# Mutating a nanobody against a PqqD family protein

The starting design was a 122-residue nanobody (VHH) aimed at a PqqD family protein from a Leptospiraceae bacterium. Every structure and binding outcome here was computed, not measured.

Target, possibly one domain of the protein: MNQVMQNKAITPETIFKAGQDVSWREVDGQVVCMHLDNGEYFTLNGAAGVVWRSVLDGKNIHETAEQLKETYGIEAERAATDAQNFVRDLLESGLIEPAA

Starting nanobody: QVQLVETGGGLVQAGGSLRLSCAASGNFYGIATMGWYRQAPGKQRELVAAITSGGIINYADSVQGRFTISRDNAKNAVYLQMNSLTPEDTAVYFCNAIVYVSRKGLITANYWGQGTQVTVSS

Backbone model:
């Protein structure tokens, strides 16, 4: 049951890792992620790919927002909102989880 | 999570017709593509027909002119009308959907139904 994951205290300092049994590869500049247990797969384009790589490098949400700001030249508030939204989307898809 | 539920399979005599239905439910921001694939015993899964949200349709050559795909965006559903069926159409038919799981369409996910058996007797 994933309600506990949805209710965990996620902060700008939270660090994530790839979800259980998630495999991923880069194909033609896109990130493709797959749940190995059921074959569901996801394609991450543009900023979503940047967020994925930042998170997998061990960066927290705040650092990931800085990466978006640097990469796209956007305002800090917009970058923070985008990073939070993409991280939420990745969490809800089971592609990442908080690191232990 | 997104679930795809197929209905409408069954046994039919050659020359007959069947209509397959598939509905998507769960958390998503929209559906980019829905379609049907089939897998006969001992064969690889193959595309039968697909339709985009904008109405672009692709059919496999083997079903062109006999099968018609349509979708109902309000119900998140796709349909396959199968006419002039032959025993070579016997297979498990799987619904497929590519859905948006982010608001800006930058993350898509690919989902499959469990399949529905279509058997065409001679």

Numbering is sequential along each chain, not an antibody scheme. The binder's CDR3 loop lay along a target strand and the loop after it, with backbone hydrogen bonds from binder Asn110, Thr108 and Leu106 to target Tyr41, Thr43 and Asn45, respectively. Binder Val101 and Ala109 rested on target Phe42, while binder Ile107 reached target Leu44 and Ala48. Binder Lys104 formed a salt bridge with target Asp82 but also sat near target Arg78.

Each step mutated the binder and was compared with the working design, the best one so far.

## Step 1

Three CDR3 mutations came together: Arg103 to Tyr, Ile107 to Trp and Tyr111 to Trp. Arg103 had sat near the like-charged target Arg88, Ile107 against target Leu44 and Ala48, and Tyr111 against target Glu40.

The trio was a large predicted loss for binding and was dropped. No reliable pose emerged. Tryptophan may have been too bulky at either site, but no single mutation could be blamed.

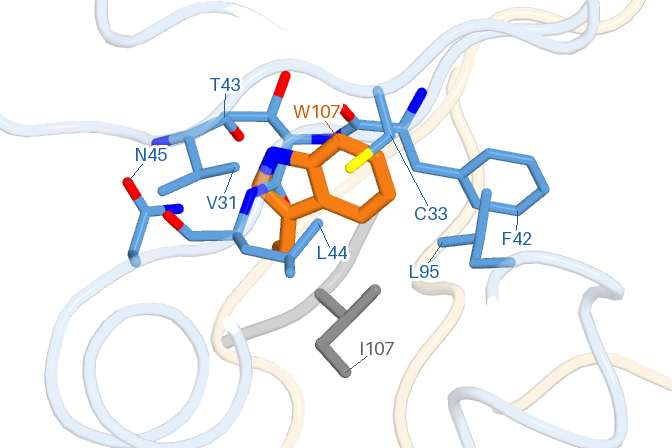
Ile107 to Trp, overlaid on the earlier pose near target Phe42, Leu44 and Leu95, with the old side chain gray, the new one orange and target residues blue. These views use one predicted model apiece and draw its polar contacts as dashes; a bond that most other predictions lack is treated as absent in the text.

## Step 2

Next came Arg103 to Lys, beside target Arg88, and Tyr111 to Leu, against target Glu40.

My read on the prediction: probably a gain in affinity. Both mutations entered the working design. Lys103 only grazed target Asp89, and the close approach to Arg88 was gone, while Leu111 kept the Glu40 contact. Less repulsion or a better fit at 111 could have been responsible; this step did not separate them.

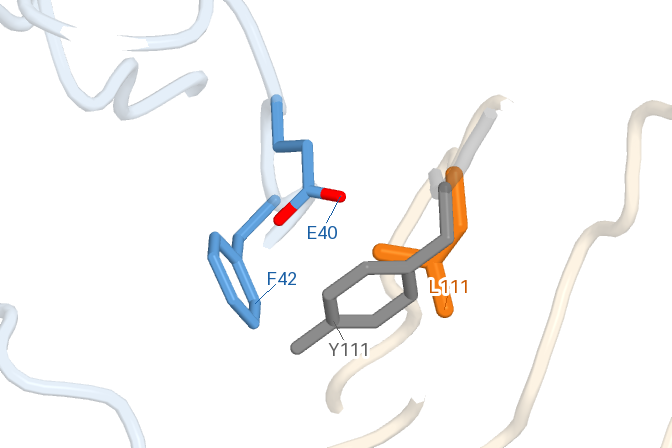
Tyr111 to Leu beside target Glu40 and Phe42.

## Step 3

This step combined Lys104 to Ser, Leu106 to Asp and Asn110 to Tyr. Lys104 had been near the positive target Arg78. Leu106 had touched target Asn45 and Phe86, and Asn110 had leaned on and hydrogen-bonded to target Tyr41.

With these mutations, the modelled binder held the target more firmly, and all three were carried forward. Ser104 brushed target Phe86. Asp106 kept the backbone bond to Asn45 and the Phe86 contact, while Tyr110 kept its backbone bond and spread across target Tyr41 and Thr43. Removing a repulsive charge and covering more of the strand were plausible contributors, though neither was isolated.

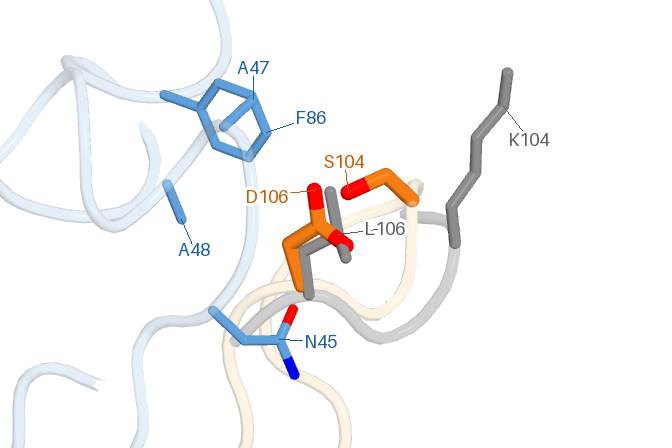
Leu106 to Asp and Lys104 to Ser near target Asn45, Ala47, Ala48 and Phe86.

## Step 4

The mutations were Val101 to Pro, Asp106 to Lys and Thr108 to Ser. Val101 had rested on target Phe42, while Asp106 and Thr108 had made backbone bonds to target Asn45 and Thr43.

The variant's predicted grip was far looser than before, so it was discarded. It had no dependable pose. Proline could have distorted the loop, lysine reversed a charge, and serine favors strands less than threonine does. Any of these might have mattered.

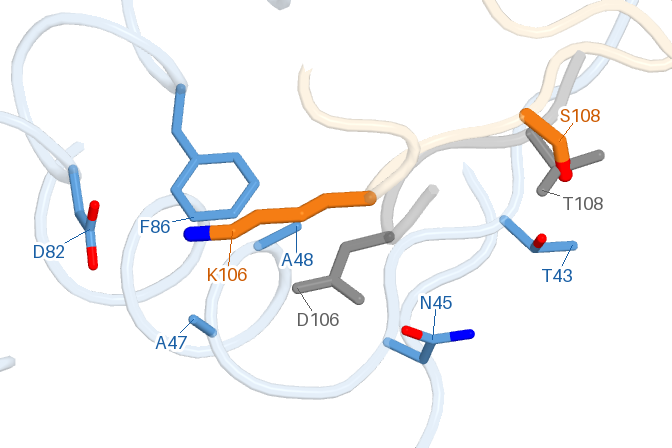
Asp106 to Lys and Thr108 to Ser, overlaid on the earlier pose near target Thr43, Asn45, Asp82 and Phe86.

## Step 5

Leu111 to Tyr restored the original residue against target Glu40.

Had it been adopted, the target would be expected to be held much more weakly, so leucine stayed. Tyr111 still touched Glu40, but neighboring binder Tyr110 lost its contact with target Thr43. I suspect the larger ring unsettled this stretch of CDR3. The result supported leucine at 111, at least in this background.

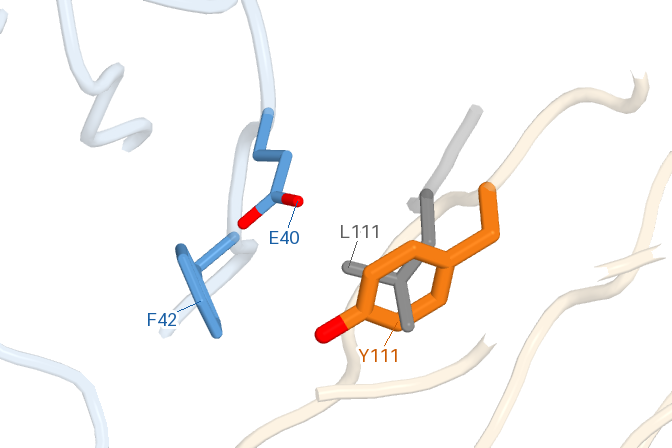
Leu111 to Tyr beside target Glu40 and Phe42.

## Step 6

Ser102 to Thr, Asp106 to Ser and Thr108 to Tyr went in together. Ser102 had lightly touched target Asp89, Asp106 had met target Asn45 and Phe86, and Thr108 had paired with the backbone of target Thr43.

The computed verdict was strongly destabilizing for binding, and nothing was kept. The complex could not be placed with confidence. A large ring at 108 might have hindered strand pairing, but the other mutations were also suspects.

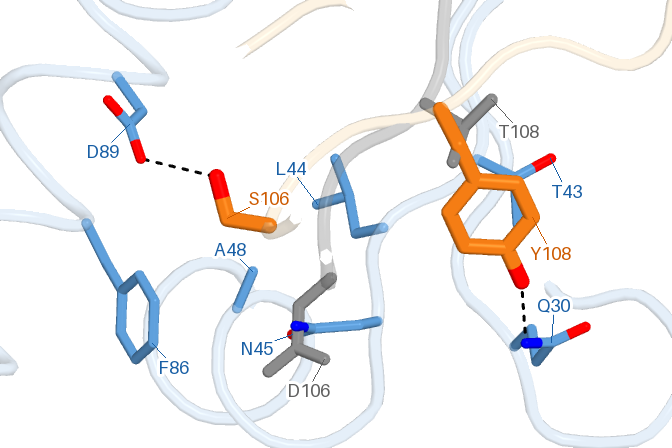
Asp106 to Ser and Thr108 to Tyr, with target Thr43, Asn45 and Phe86 among the residues drawn.

## Step 7

Thr108 to Pro was tried alone, at the residue whose backbone bonded to target Thr43.

It was a major predicted loss for binding and was rejected, with no convincing pose. Proline has no backbone NH to donate and fits poorly within a paired strand, so it probably broke the pairing in the middle.

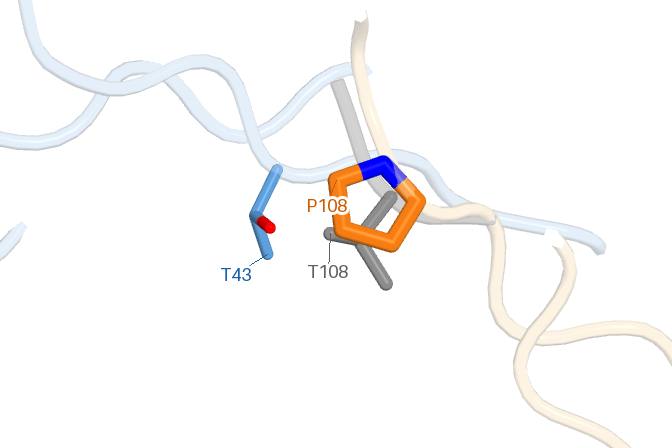
Thr108 to Pro, overlaid on the earlier pose beside target Thr43.

## Step 8

Tyr29 to Gly, in CDR1, joined Tyr110 to Ile and Leu111 to Val. Tyr29 had skimmed target Arg88 and Asp89, Tyr110 had covered target Tyr41 and Thr43, and Leu111 had touched target Glu40.

I read this prediction as a probable steep drop in affinity, and the working design stood. No trustworthy pose was available. All three replacements were smaller, so lost contact surface was one possible cause.

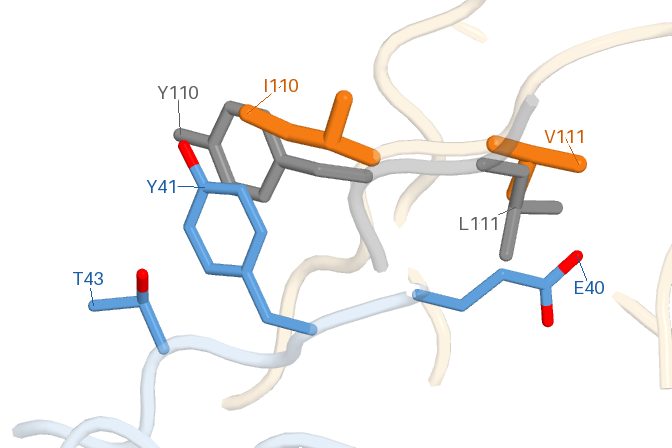
Tyr110 to Ile and Leu111 to Val with target Glu40, Tyr41 and Thr43.

## Step 9

Thr33 to Ser removed a methyl group from a CDR1 residue with no consistent target contact.

With it, the binder was predicted to hold the target more firmly, and Ser33 joined the working design. The serine made no lasting contact either, so the contacts did not explain the gain. An indirect effect on loop shape is only a guess.

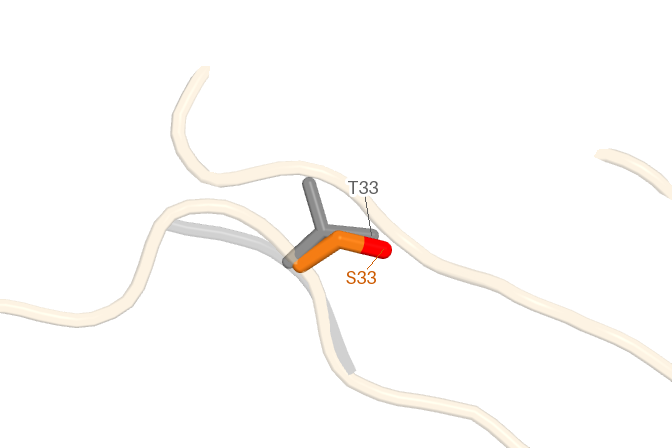
Thr33 to Ser, with no target residue near enough to draw.

## Step 10

The mutations were Asp106 to Glu, Ile107 to Phe and Tyr110 to Asp. Asp106 had lain against target Asn45 and Phe86, Ile107 against target Leu44, Ala48 and Leu90, and Tyr110 across target Tyr41 and Thr43.

This variant's computed grip was much looser, and it was set aside. Glu106 left Phe86 for target Gly46 and Ala47, hydrogen-bonding to the latter's backbone. Phe107 touched target Phe42, Leu44, Asp89, Leu90 and Leu95, while Asp110 lost Thr43.

Elsewhere, binder Val101 lost Phe42, and binder Trp112 lost a backbone hydrogen bond to target Glu40. The new contacts apparently did not repay those losses. Asp110 also put another negative charge near Glu40, though its share was unknown.

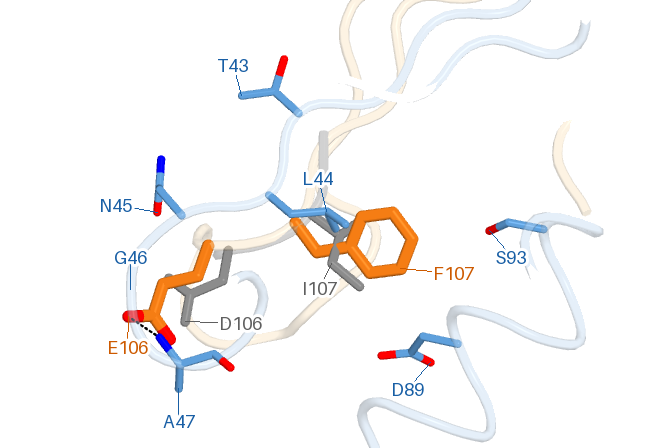
Ile107 to Phe and Asp106 to Glu near target Leu44, Asn45, Ala47 and Asp89.

## Step 11

Leu111 to Gly removed the side chain that lay against target Glu40.

Adopting it would have left the target far more weakly held in the model, so leucine remained. Gly111 had no stable contact, and binder Trp112 lost its backbone bond to Glu40. Together with step 5, this suggested that a mid-sized side chain steadied this end of the strand better than either a large ring or flexible glycine.

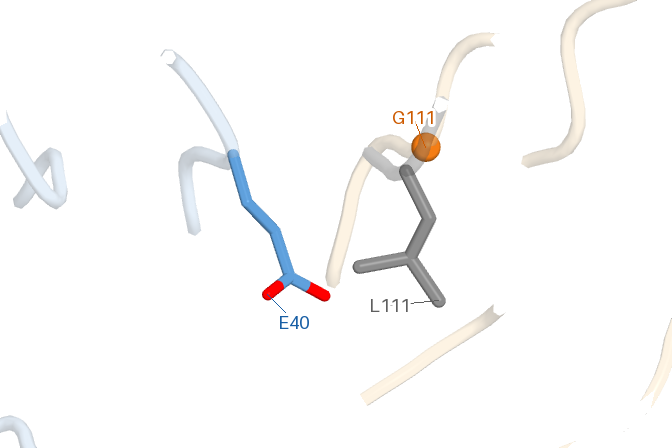
Leu111 to Gly beside target Glu40.

## Step 12

Ser104 to Ala, Thr108 to Ser and Leu111 to Glu were combined. The old residues had, respectively, grazed target Phe86, bonded to target Thr43 and rested on target Glu40.

The set was predicted to be severely destabilizing for binding and was not kept. Its pose was unresolved. Repulsion between binder Glu111 and target Glu40 was plausible, although Ser108 had also appeared in the unsuccessful step 4.

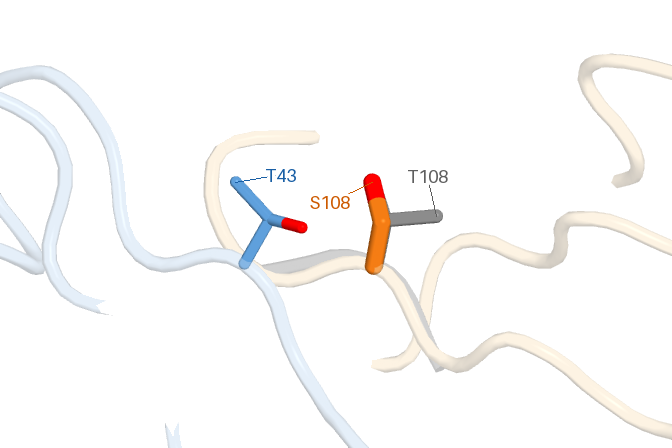
Thr108 to Ser beside target Thr43.

## Step 13

This step brought Tyr29 to Gly, Asp106 to Ser and Ala109 to Gly. Tyr29 had been at the fringe of target Arg88 and Asp89, Asp106 against target Asn45 and Phe86, and Ala109 against target Phe42.

The combination was a heavy predicted loss for binding and was dropped. No credible pose was found. The glycines may have loosened the loops, and Gly109 lacked the methyl group that could meet Phe42, but the effects were inseparable.

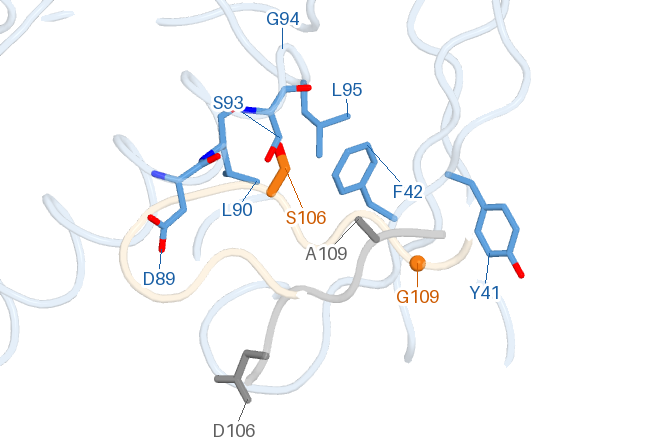
Asp106 to Ser and Ala109 to Gly, overlaid on the earlier pose, with target Tyr41, Phe42 and Leu90 among the residues drawn.

## Step 14

Asp106 to Ser was now tested alone, at the position touching target Asn45 and Phe86.

My reading of the model: probably a loss in affinity, though milder than with the combinations containing it. Aspartate stayed. Ser106 kept the backbone bond to Asn45 and the Phe86 contact but no longer nestled against Asn45. Aspartate's extra reach may have helped, as might its charge near the start of the target helix at Ala47, since helix N-termini tend to favor negative groups.

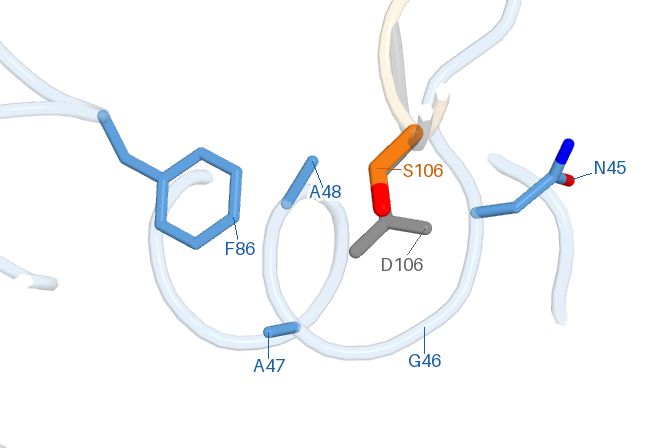
Asp106 to Ser near target Asn45, Gly46, Ala47, Ala48 and Phe86.

## Step 15

Ser102 to Glu came with Tyr110 to Ile and Leu111 to Tyr. Ser102 had brushed target Phe86 and Asp89, Tyr110 had spanned target Tyr41 and Thr43, and Leu111 had met target Glu40.

With these, the modelled binder held the target far less firmly, and none was retained. The pose was too uncertain to interpret. Tyr111 had already been costly alone, so the result said little about the other two.

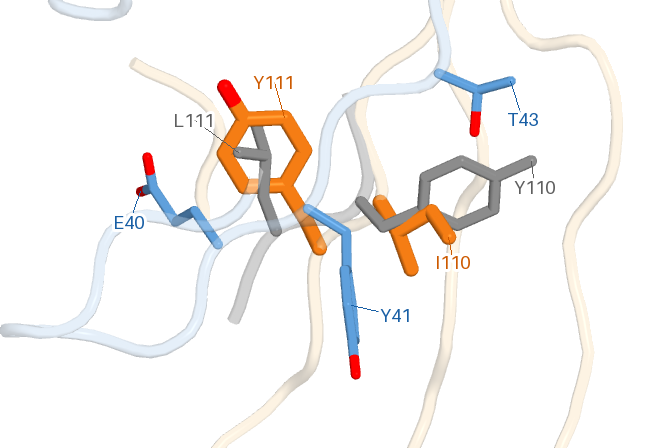
Tyr110 to Ile and Leu111 to Tyr with target Glu40, Tyr41 and Thr43.

## Step 16

Tyr110 to Trp enlarged the ring lying over target Tyr41 and Thr43.

The variant's expected grip was far looser than before, so tyrosine stayed. The pose shifted: Trp110 hydrogen-bonded to target Ser23 and lay against target Ser23, Trp24, Arg25 and Val32. Its backbone bond to Tyr41 was gone, as was binder Ile107's contact with target Leu90. The larger ring seemed to find another patch at the expense of the original pairing.

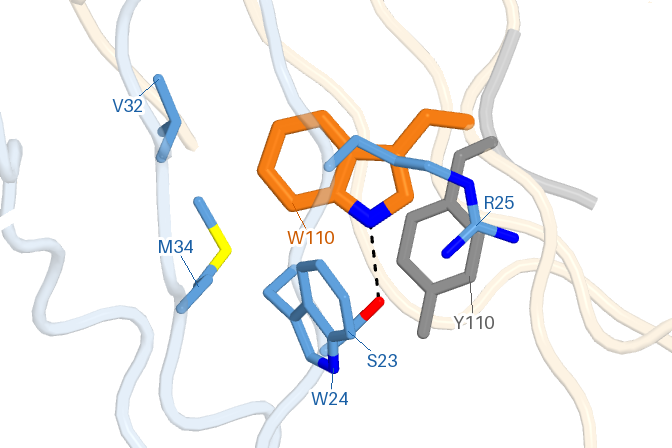
Tyr110 to Trp, with the old binder overlaid on the new pose, near target Ser23, Trp24, Arg25 and Val32.

## The final design and what the target favors

The best design came from step 9. It carried Thr33 to Ser, Arg103 to Lys, Lys104 to Ser, Leu106 to Asp, Asn110 to Tyr and Tyr111 to Leu. It was predicted to bind far better than the start, with moderate confidence in the interface.

Final nanobody: QVQLVETGGGLVQAGGSLRLSCAASGNFYGIASMGWYRQAPGKQRELVAAITSGGIINYADSVQGRFTISRDNAKNAVYLQMNSLTPEDTAVYFCNAIVYVSKSGDITAYLWGQGTQVTVSS

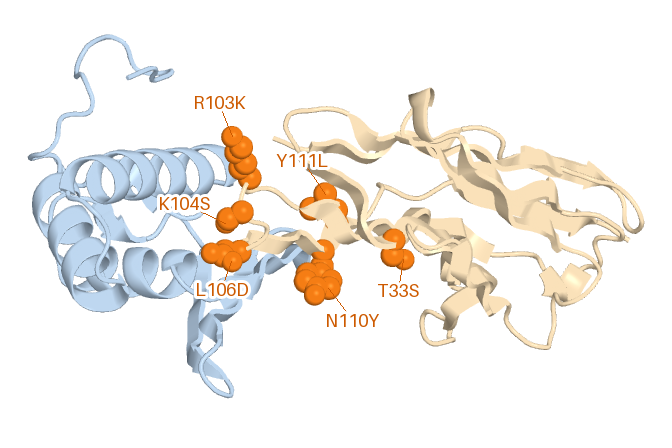
The whole final complex, with the target pale blue, the binder pale orange and side chains that differ from the start as orange spheres.

The predictions favored an intact CDR3 strand, with binder positions 106, 108, 110 and 112 hydrogen-bonded to target Asn45, Thr43, Tyr41 and Glu40. Along it, they preferred aspartate to serine at 106, threonine to proline at 108, tyrosine to tryptophan at 110, and leucine to tyrosine or glycine at 111. Away from the interface, they favored serine at 33 for unclear reasons.

Compact nonpolar residues carried the hydrophobic contacts: binder Val101 and Ala109 on target Phe42, and binder Ile107 against target Leu44, Ala48 and Leu90. These were only mutated in combinations, so the case for each was weaker. The same caution applied to keeping positive charges clear of target Arg78 and Arg88, and negative ones clear of target Glu40.

Above all, the predictions argued against proline or glycine in the paired strand, and against larger side chains that gained new contacts by giving up existing ones.